A binder at this site on the HigA family addiction module antitoxin from Halomonadaceae faces mixed chemistry. Across helices and their connecting loops, charged and polar groups that need partners lie beside hydrophobic side chains that favor burial. The binder is an antibody Fv. All structures here are computer models, and the outcomes are predictions drawn from them, not measurements.

Target sequence: AQKRKVIVMLFQPSHPGKMIRQNFLEPLSLTMTDLASAMDVSVSSISRIVNEKSEMTADMALRLSYVLGIDAKTWMHMQALYSLHIAEKKFTSGSLVKLNFPSEPEELGEKEFYSDL

Starting design: VH: DVQLQESGPSLVKPSQTLSLTCSVTGDSITNDQWSWIRKFPGNRLEYMGYVSYDGSANYNPSLKSRISITRDTSKNQYYLDLNSVTTEDTATYYCANLAHDYWGQGTLVTVSA VL: DIVLTQSPATLSVTPGNSVSLSCRASQSKRFLIHWYQQKSHESPRLLIKFASKLLSGIPSRFSGSGSGTDFTLSINSVETEDFGMYFCQQTTFDTTTFGGGTKLEIK

This is the structural model for those sequences.
Amino acid sequence: AQKRKVIVMLFQPSHPGKMIRQNFLEPLSLTMTDLASAMDVSVSSISRIVNEKSEMTADMALRLSYVLGIDAKTWMHMQALYSLHIAEKKFTSGSLVKLNFPSEPEELGEKEFYSDL
Amino acid sequence: DVQLQESGPSLVKPSQTLSLTCSVTGDSITNDQWSWIRKFPGNRLEYMGYVSYDGSANYNPSLKSRISITRDTSKNQYYLDLNSVTTEDTATYYCANLAHDYWGQGTLVTVSA
Amino acid sequence: DIVLTQSPATLSVTPGNSVSLSCRASQSKRFLIHWYQQKSHESPRLLIKFASKLLSGIPSRFSGSGSGTDFTLSINSVETEDFGMYFCQQTTFDTTTFGGGTKLEIK
């Protein structure tokens, strides 16, 4: 339990812009203009994501996936984790109400459908 | 206009540490990568490594035990330290940003007793 | 590590003739190839990115080609200002290395 808490604090999610810069642009000596040209988007669009001023969009994730080879789902997942992390730092629950739903016991003998993850 | 200028000693004795400074003008070093490259007397170029925009460093594996690349964003400078030099480290040293094709003019460092 | 072998080591040419400079990689990996020119007492200058993309401001007599392990820099109708050293450079996520260079000199 304590090791899980420490591990979570050590693995703070990064904005996908950091991965673009540190794991792609810098090692490959590429400019934002180089990447924008390859993705057929404006330099300002790339610059805002790389500088963490804009969120990753699905369209940009697809273009990055084609150009850099990382799955578009992975780019979107990184953004989701980052956005949630930032929101959690500001989150307060004082004005929120937890809705309390009674558990409905499942009748034995009925099949239950599972959703995919 | 971005300009890079190397400075440091031109003569270093064997076993000492070679220390160079790159002064950058015309833009901040904080949001970019900055590298060191050297050219040996036989015209062979060697990529030495870089400091990342966040201050972490990446090194040529052949130099990893002897090299340190650091920066000081308040002075807009970055640095090369190469430990335990030998005459084989005699070269012209360039600071550079390869992505933007920015280069200093180069500084010759001779390692000699 | 990827070793880049450039040939010939020295190439003598009369201005007006065309030349090709070779760069061969020791491994077939996904990497980026760039070409640099370095004249006496100057810093290197990037000519071509991504094997074939000519940079703005570089004369159109320069071109690059190749894929896999074999890459070529071509200069169509060499001019006197073209003499000097030429280096290919590869970049992967792990390393950046330069070829040994080709010296282009007047015949």
């Amino acid at each position: 339990a304590q090791k899980r808490k420490v591990i979570v604090m050590l693995f703070q999610p990064s904005h996908p812009g950091k991965m673009i810069r540190q794991n792609f642009l810098e090692p490959l000596s590429l400019t934002m203009t180089d990447l924008a040209s390859a993705m057929d988007v404006s330099v300002s669009s790339i610059s805002r994501i790389v500088n963490e001023k804009s969120e990753m969009t699905a369209d940009m994730a697809l273009r990055l996936s084609y150009v850099l080879g990382i799955d578009a789902k992975t780019w979107m997942h990184m953004q989701a984790l980052y956005s949630l992390h930032i929101a959690e730092k500001k989150f307060t629950s004082g004005s929120l109400v937890k809705l309390n739903f009674p558990s409905e016991p499942e009748e034995l003998g009925e099949k239950e459908f599972y959703s995919d993850l | 206009d971005v300009q890079l200028q190397e400075s440091g000693p031109s003569l270093v004795k064997p076993s000492q540490t070679l220390s160079l400074t790159c002064s950058v003008t015309g833009d901040s070093i904080t949001n970019d990568q900055w590298s060191w490259i050297r050219k040996f007397p036989g015209n062979r170029l060697e990529y030495m490594g870089y400091v990342s925009y966040d201050g972490s460093a990446n090194y040529n594996p052949s130099l990893k035990s002897r090299i340190s690349i650091t920066r000081d964003t308040s002075k807009n400078q970055y640095y090369l330290d190469l430990n335990s030099v030998t005459t084989e480290d005699t070269a012209t040293y360039y600071c550079a940003n390869l992505a933007h094709d920015y280069w200093g003019q180069g500084t010759l460092v001779t390692v000699s007793a | 590590d990827i070793v880049l072998t450039q040939s010939p080591a020295t190439l003598s040419v009369t201005p007006g003739n065309s030349v090709s400079l070779s760069c061969r990689a020791s491994q077939s990996k996904r990497f980026l190839i760039h070409w640099y020119q370095q004249k006496s007492h100057e810093s290197p200058r990037l000519l071509i990115k991504f094997a074939s993309k000519l940079l703005s401001g570089i004369p159109s007599r320069f071109s690059g080609s190749g894929s896999g392990t074999d890459f070529t820099l071509s200069i169509n109708s060499v001019e006197t200002e073209d003499f000097g050293m030429y280096f290919c450079q590869q970049t992967t996520f792990d390393t950046t290395t330069f070829g040994g260079g080709t010296k282009l000199e007047i015949k």

Numbering is sequential along each chain. H: and L: mark the binder's heavy and light chains, and unprefixed residues belong to the target. The starting design is the first lead.

## Variant 1: CDR-H1 and CDR-L1

H:Q33L/L:R30L is predicted to be severely damaging. In the current lead, H:Q33 lies against E26 and hydrogen-bonds to its backbone, while L:R30 grazes V67. Leucine cannot make that bond, but the variant yields no reliable complex, so neither swap can be singled out.

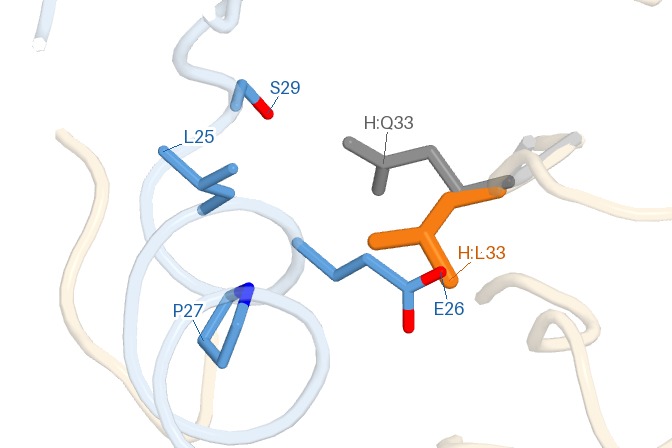
H:Q33L, overlaid on the earlier design's pose near E26 and P27, with the old side chain gray, the new one orange and target residues blue. Each close-up shows one of several predicted models, with close polar atoms joined by dashes; the discussion ignores those that don't recur across predictions.

## Variant 2: CDR-H2

For H:Y50R/H:S52P, the predicted damage is large. H:Y50 rests on E26, and H:S52 hydrogen-bonds to Q22 and E26. Proline removes the serine hydroxyl and constrains the backbone, which may explain why no dependable binding arrangement emerges.

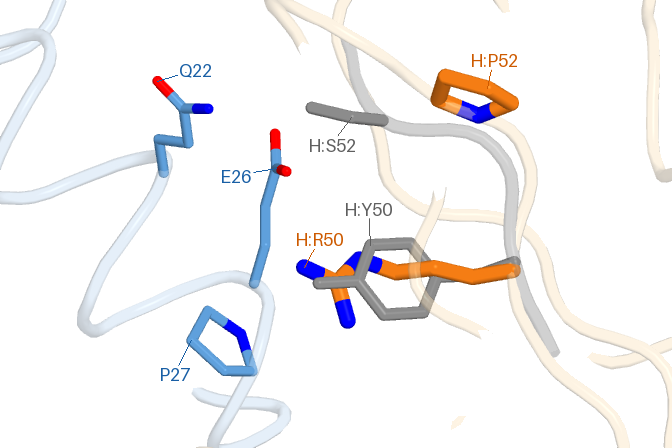
H:Y50R/H:S52P beside Q22, E26 and P27.

## Variant 3: CDR-H2 and CDR-L2

H:D54K/L:F50L is predicted to be damaging. The hydrogen bonds to Q22 from H:D54 and H:S52 both disappear. Where L:F50 covered L30 and D34, leucine only brushes L30. Either loss could account for the decline.

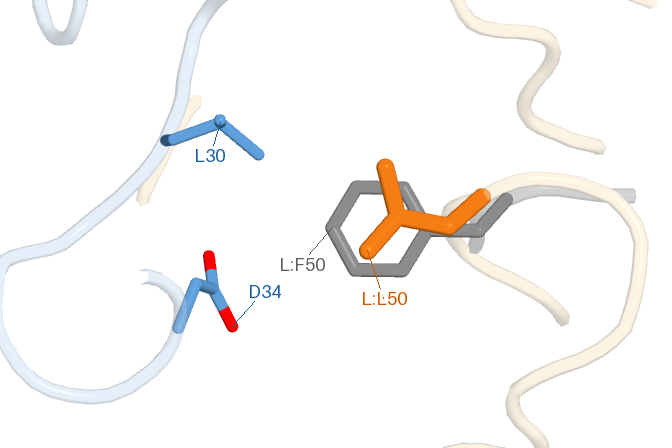
L:F50L beside L30 and D34.

## Variant 4: CDR-H1 and CDR-H3

Heavy damage is predicted for H:N31E/H:H100K. In the current lead, the H:N31 backbone hydrogen-bonds to R21 and H:H100 sits against T31. Glutamate might seem a natural partner for R21, but the doubly charged variant cannot be placed with confidence.

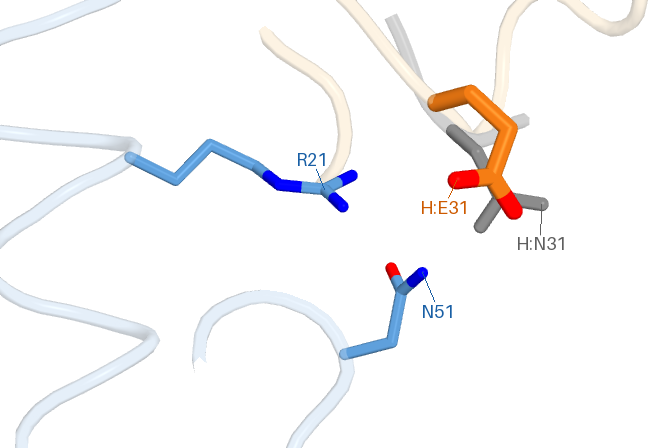
H:N31E, overlaid on the earlier design's pose near R21 and N51.

## Variant 5: CDR-H1

H:Q33N alone is predicted to be highly damaging. Asparagine keeps the amide that bonded to the E26 backbone but holds it one methylene closer to the main chain. The complex becomes uncertain, suggesting that a misplaced polar group is costly here.

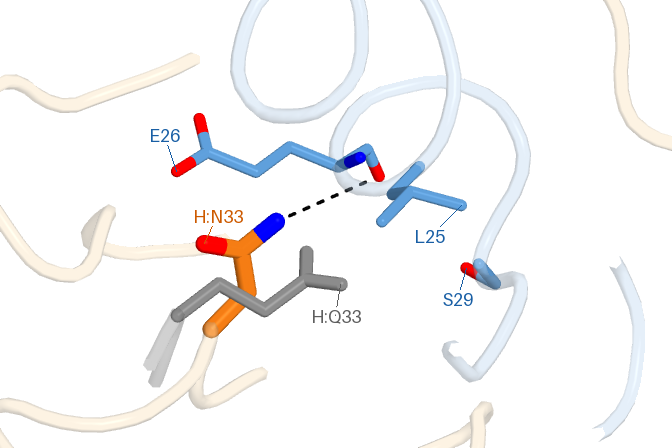
H:Q33N beside L25, E26 and S29.

## Variant 6: CDR-H1 and CDR-H3

H:Q33A/H:H100N is predicted to be advantageous and becomes the current lead. H:A33 gives up the backbone hydrogen bond yet still touches E26, while H:N100 makes only slight contact with T31. That bond is therefore dispensable in this pairing. Smaller side chains may ease the fit, although the contacts do not explain the gain or assign it to either swap.

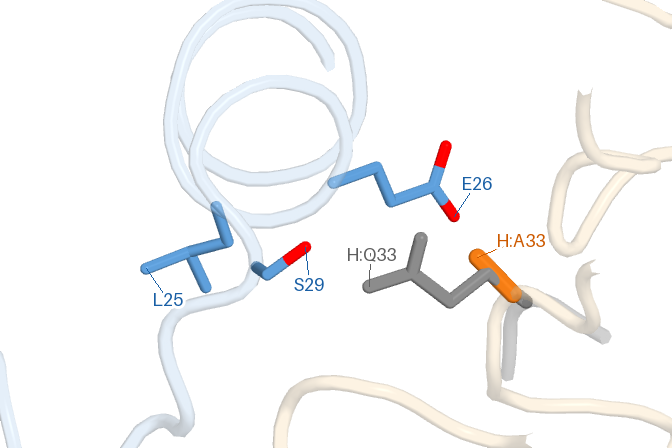
H:Q33A beside L25, E26 and S29.

## Variant 7: CDR-L2

On the new lead, L:F50W is predicted to be damaging. Tryptophan meets L30 and D34 just as phenylalanine does, and H:D54 even gains a salt bridge to K18. These contacts leave the decline unexplained, though the larger ring may fit less well.

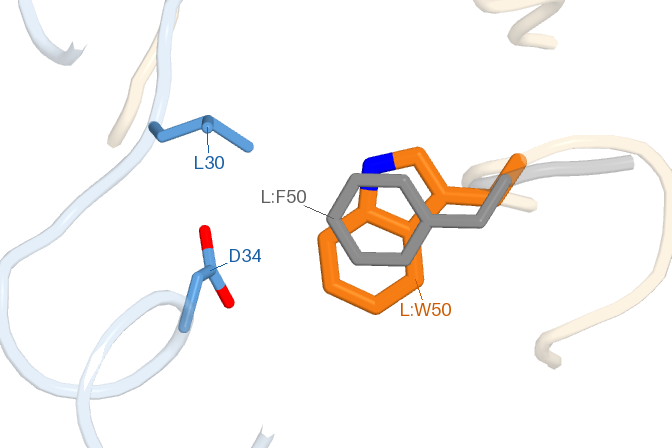
L:F50W beside L30 and D34.

## Variant 8: CDR-H1 and CDR-H3

H:N31S/H:N100L is expected to be severely damaging. The backbone bond from H:31 to R21 fades to a glancing contact, and H:L100 finds no steady partner. H:A99 leaves S29 and L30, while H:L98 engages E26 and S29, suggesting an unfavorable shift of CDR-H3.

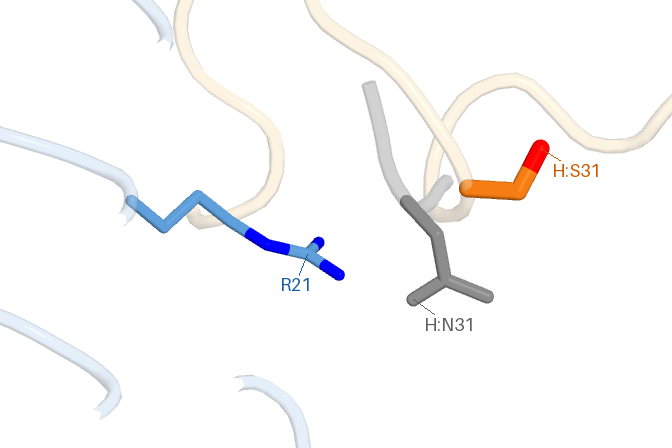
H:N31S beside R21.

## Variant 9: CDR-L2 and CDR-L3

The prediction for L:F50Y/L:F93W is major damage. The original rings lie against L30 and D34 (L:F50) and against F24 and L28 (L:F93). Both replacements add bulk and polarity next to hydrophobic side chains, a possible reason that no convincing complex forms.

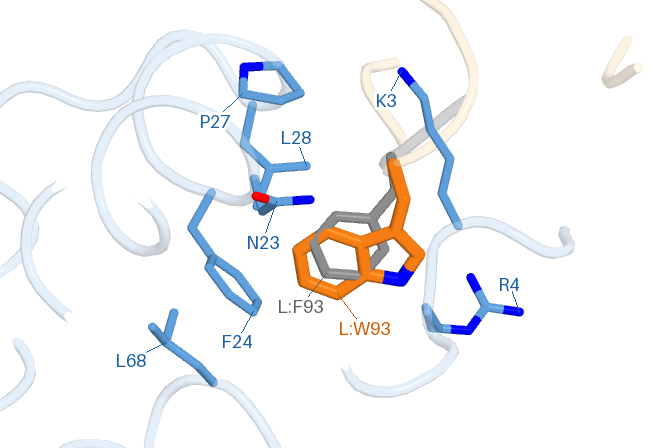
L:F93W beside N23, F24, P27 and L28.

## Variant 10: CDR-H3 and CDR-L2

H:A99Q/L:F50H is predicted to be strongly damaging. H:A99 and L:F50 both contact L30 in the current lead, so the swaps replace two of its nonpolar partners with polar ones. That may be the cause, but the variant's position on the target is unresolved.

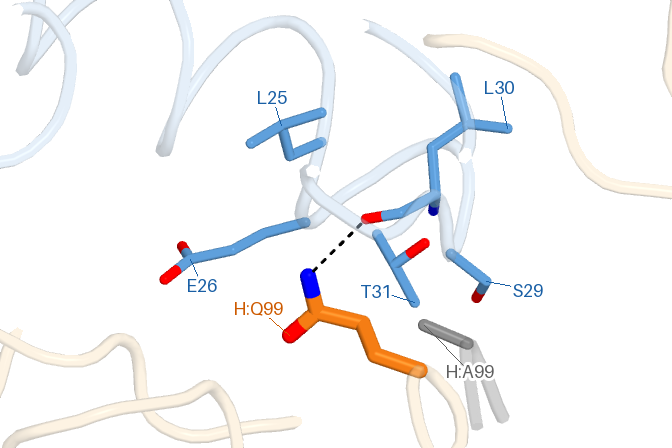
H:A99Q beside S29, L30 and T31.

## Variant 11: CDR-H1 and CDR-L3

Severe damage is predicted for H:A33T/L:D94N, which gives no trustworthy complex. Threonine puts a branched side chain where alanine meets E26 and may crowd it. L:D94 has no stable target contact, but losing its charge could matter indirectly.

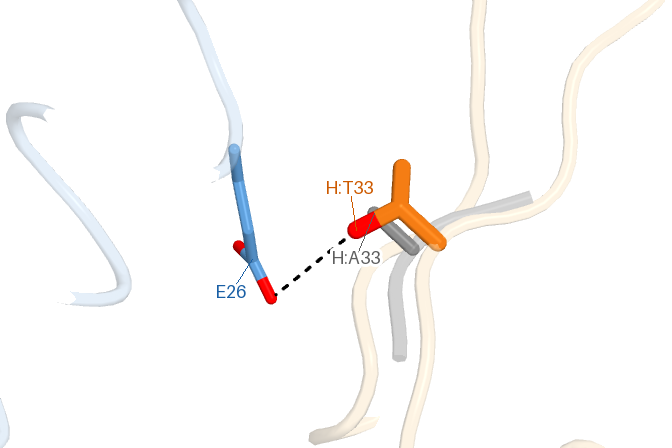
H:A33T beside E26.

## Variant 12: CDR-H2

H:Y53S is predicted to be advantageous and joins the current lead. The tyrosine lay against R21 and Q22. Serine instead hydrogen-bonds to Q22 and E26, and keeps the bond from its own backbone to E26. H:S52 and H:D54 lose their bonds to Q22, although H:D54 now leans on it and H:Y50 reaches P27. A compact hydroxyl appears to suit this polar patch better than a ring.

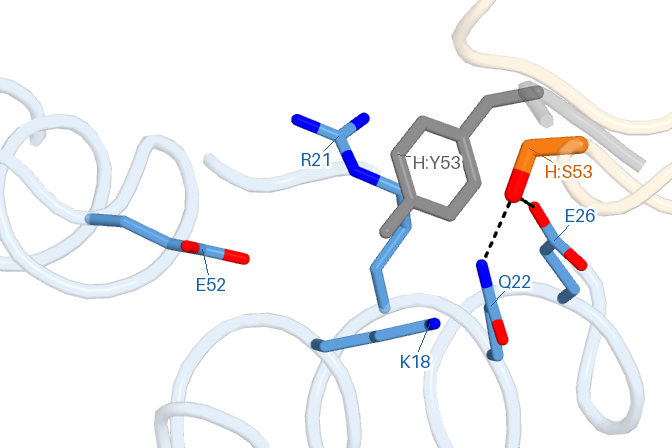
H:Y53S beside R21, Q22 and E26.

## Variant 13: CDR-L3

The model finds L:T92S/L:F93L advantageous, and both swaps are carried forward. L:S92 skims P27 and L28 as threonine did, and L:L93 preserves the hydrophobic contact with F24 and L28. New hydrogen bonds run from L:R30 to the L68 backbone and from L:T91 to the L28 backbone. The smaller pair may let these neighbors settle closer, though their separate contributions are unknown.

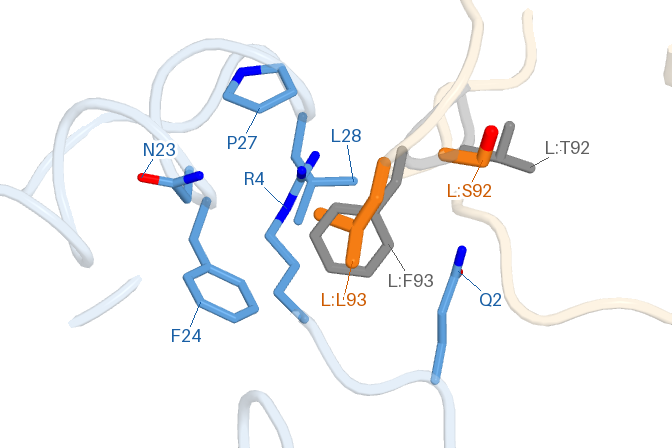
L:T92S/L:F93L beside F24, P27 and L28.

## Variant 14: CDR-H2

H:Y50I/H:S53T is predicted to be very damaging. Isoleucine scarcely reaches E26, whereas tyrosine covered E26 and P27. Threonine retains a hydroxyl, yet it rests against R21 and loses the serine's bonds to Q22 and E26. Both changes plausibly loosen the hold on E26.

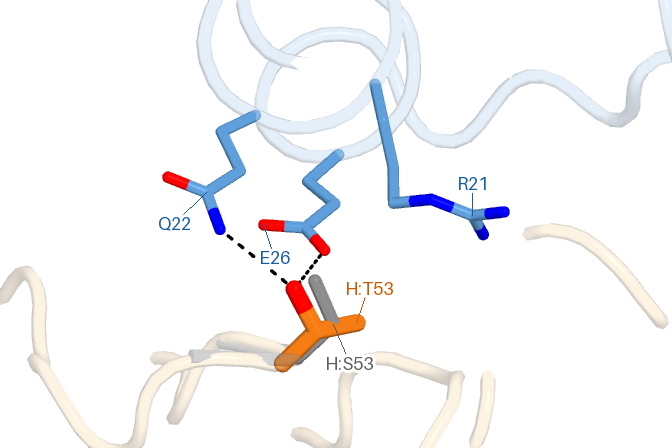
H:S53T beside R21, Q22 and E26.

## Variant 15: CDR-H2 and CDR-H3

For H:Y50N/H:A99V, the expected damage is large. Asparagine makes no lasting contact in place of the ring over E26 and P27. Valine adds T31 to the S29 and L30 contacts of alanine, and L:K53 gains a salt bridge to D34. The missing ring is a likely cost, but valine may also contribute.

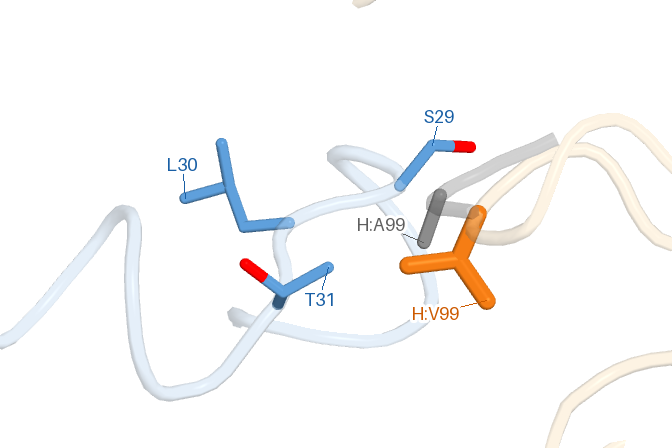
H:A99V beside S29, L30 and T31.

## Variant 16: CDR-H2 and CDR-L3

H:D54S/L:L93Q is predicted to be tolerated, performing about as well as the current lead without replacing it. Glutamine keeps contact with F24 and L28 and adds a hydrogen bond to the N23 backbone. Meanwhile, H:S54 largely withdraws from Q22, and L:R30 loses a bond to the V67 backbone. The gains and losses may cancel.

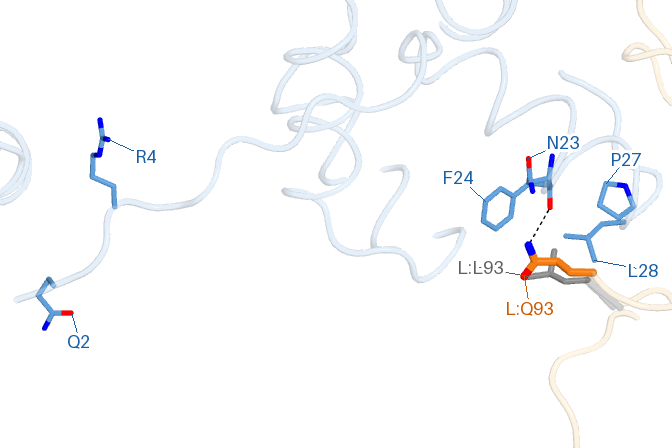
L:L93Q beside N23, F24 and L28.

## Variant 17: CDR-H3 and CDR-L1

H:A99L/L:L32M is predicted to be severely damaging. Methionine retains the L28 and L30 contacts of L:L32. Like valine, H:L99 touches T31 as well as S29 and L30, and the L:K53 salt bridge to D34 reappears. The contacts do not explain the loss, but every enlargement of H:A99 accompanies damage, hinting at limited room.

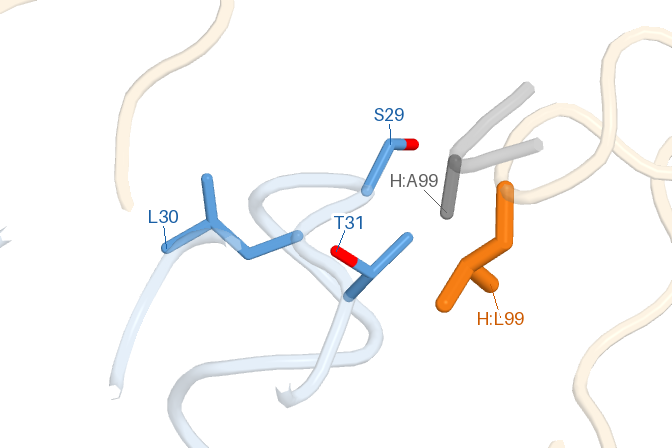
H:A99L beside S29, L30 and T31.

## What the target asks of a binder

The best design is variant 13, carrying H:Q33A/H:Y53S/H:H100N/L:T92S/L:F93L. It is predicted to bind far better than the starting design, and its interface is modeled with confidence.

Final design: VH: DVQLQESGPSLVKPSQTLSLTCSVTGDSITNDAWSWIRKFPGNRLEYMGYVSSDGSANYNPSLKSRISITRDTSKNQYYLDLNSVTTEDTATYYCANLANDYWGQGTLVTVSA VL: DIVLTQSPATLSVTPGNSVSLSCRASQSKRFLIHWYQQKSHESPRLLIKFASKLLSGIPSRFSGSGSGTDFTLSINSVETEDFGMYFCQQTSLDTTTFGGGTKLEIK

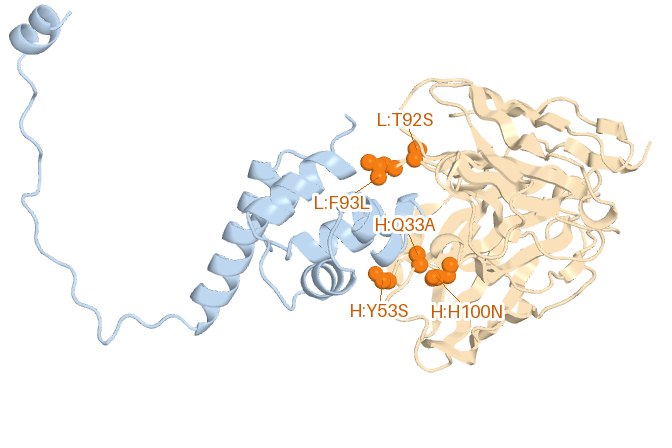
The final complex, with the target pale blue, the binder pale orange and side chains that differ from the start as orange spheres.

On the polar side, the predictions favor serines at H:52 and H:53 to hydrogen-bond with E26, the latter also with Q22. Alanine at H:33 and tyrosine at H:50 lie against E26, and the H:N31 backbone holds R21.

Along F24, L28 and L30, they favor moderate nonpolar side chains: phenylalanine at L:50, leucine at L:32 and L:93, and a small alanine at H:99. Glutamine at L:93 is also tolerated alongside H:D54S. L:R30 and L:T91 supply hydrogen bonds to the target backbone, and L:K49 pairs with D34.

The predictions disfavor asparagine at H:33 and tryptophan at L:50, each tested alone. Evidence from paired swaps also argues against branching at H:33, enlarging H:A99, removing the H:Y50 ring and replacing H:N31. Extra contacts or salt bridges do not by themselves signal an improvement, and every predicted gain here comes with smaller side chains.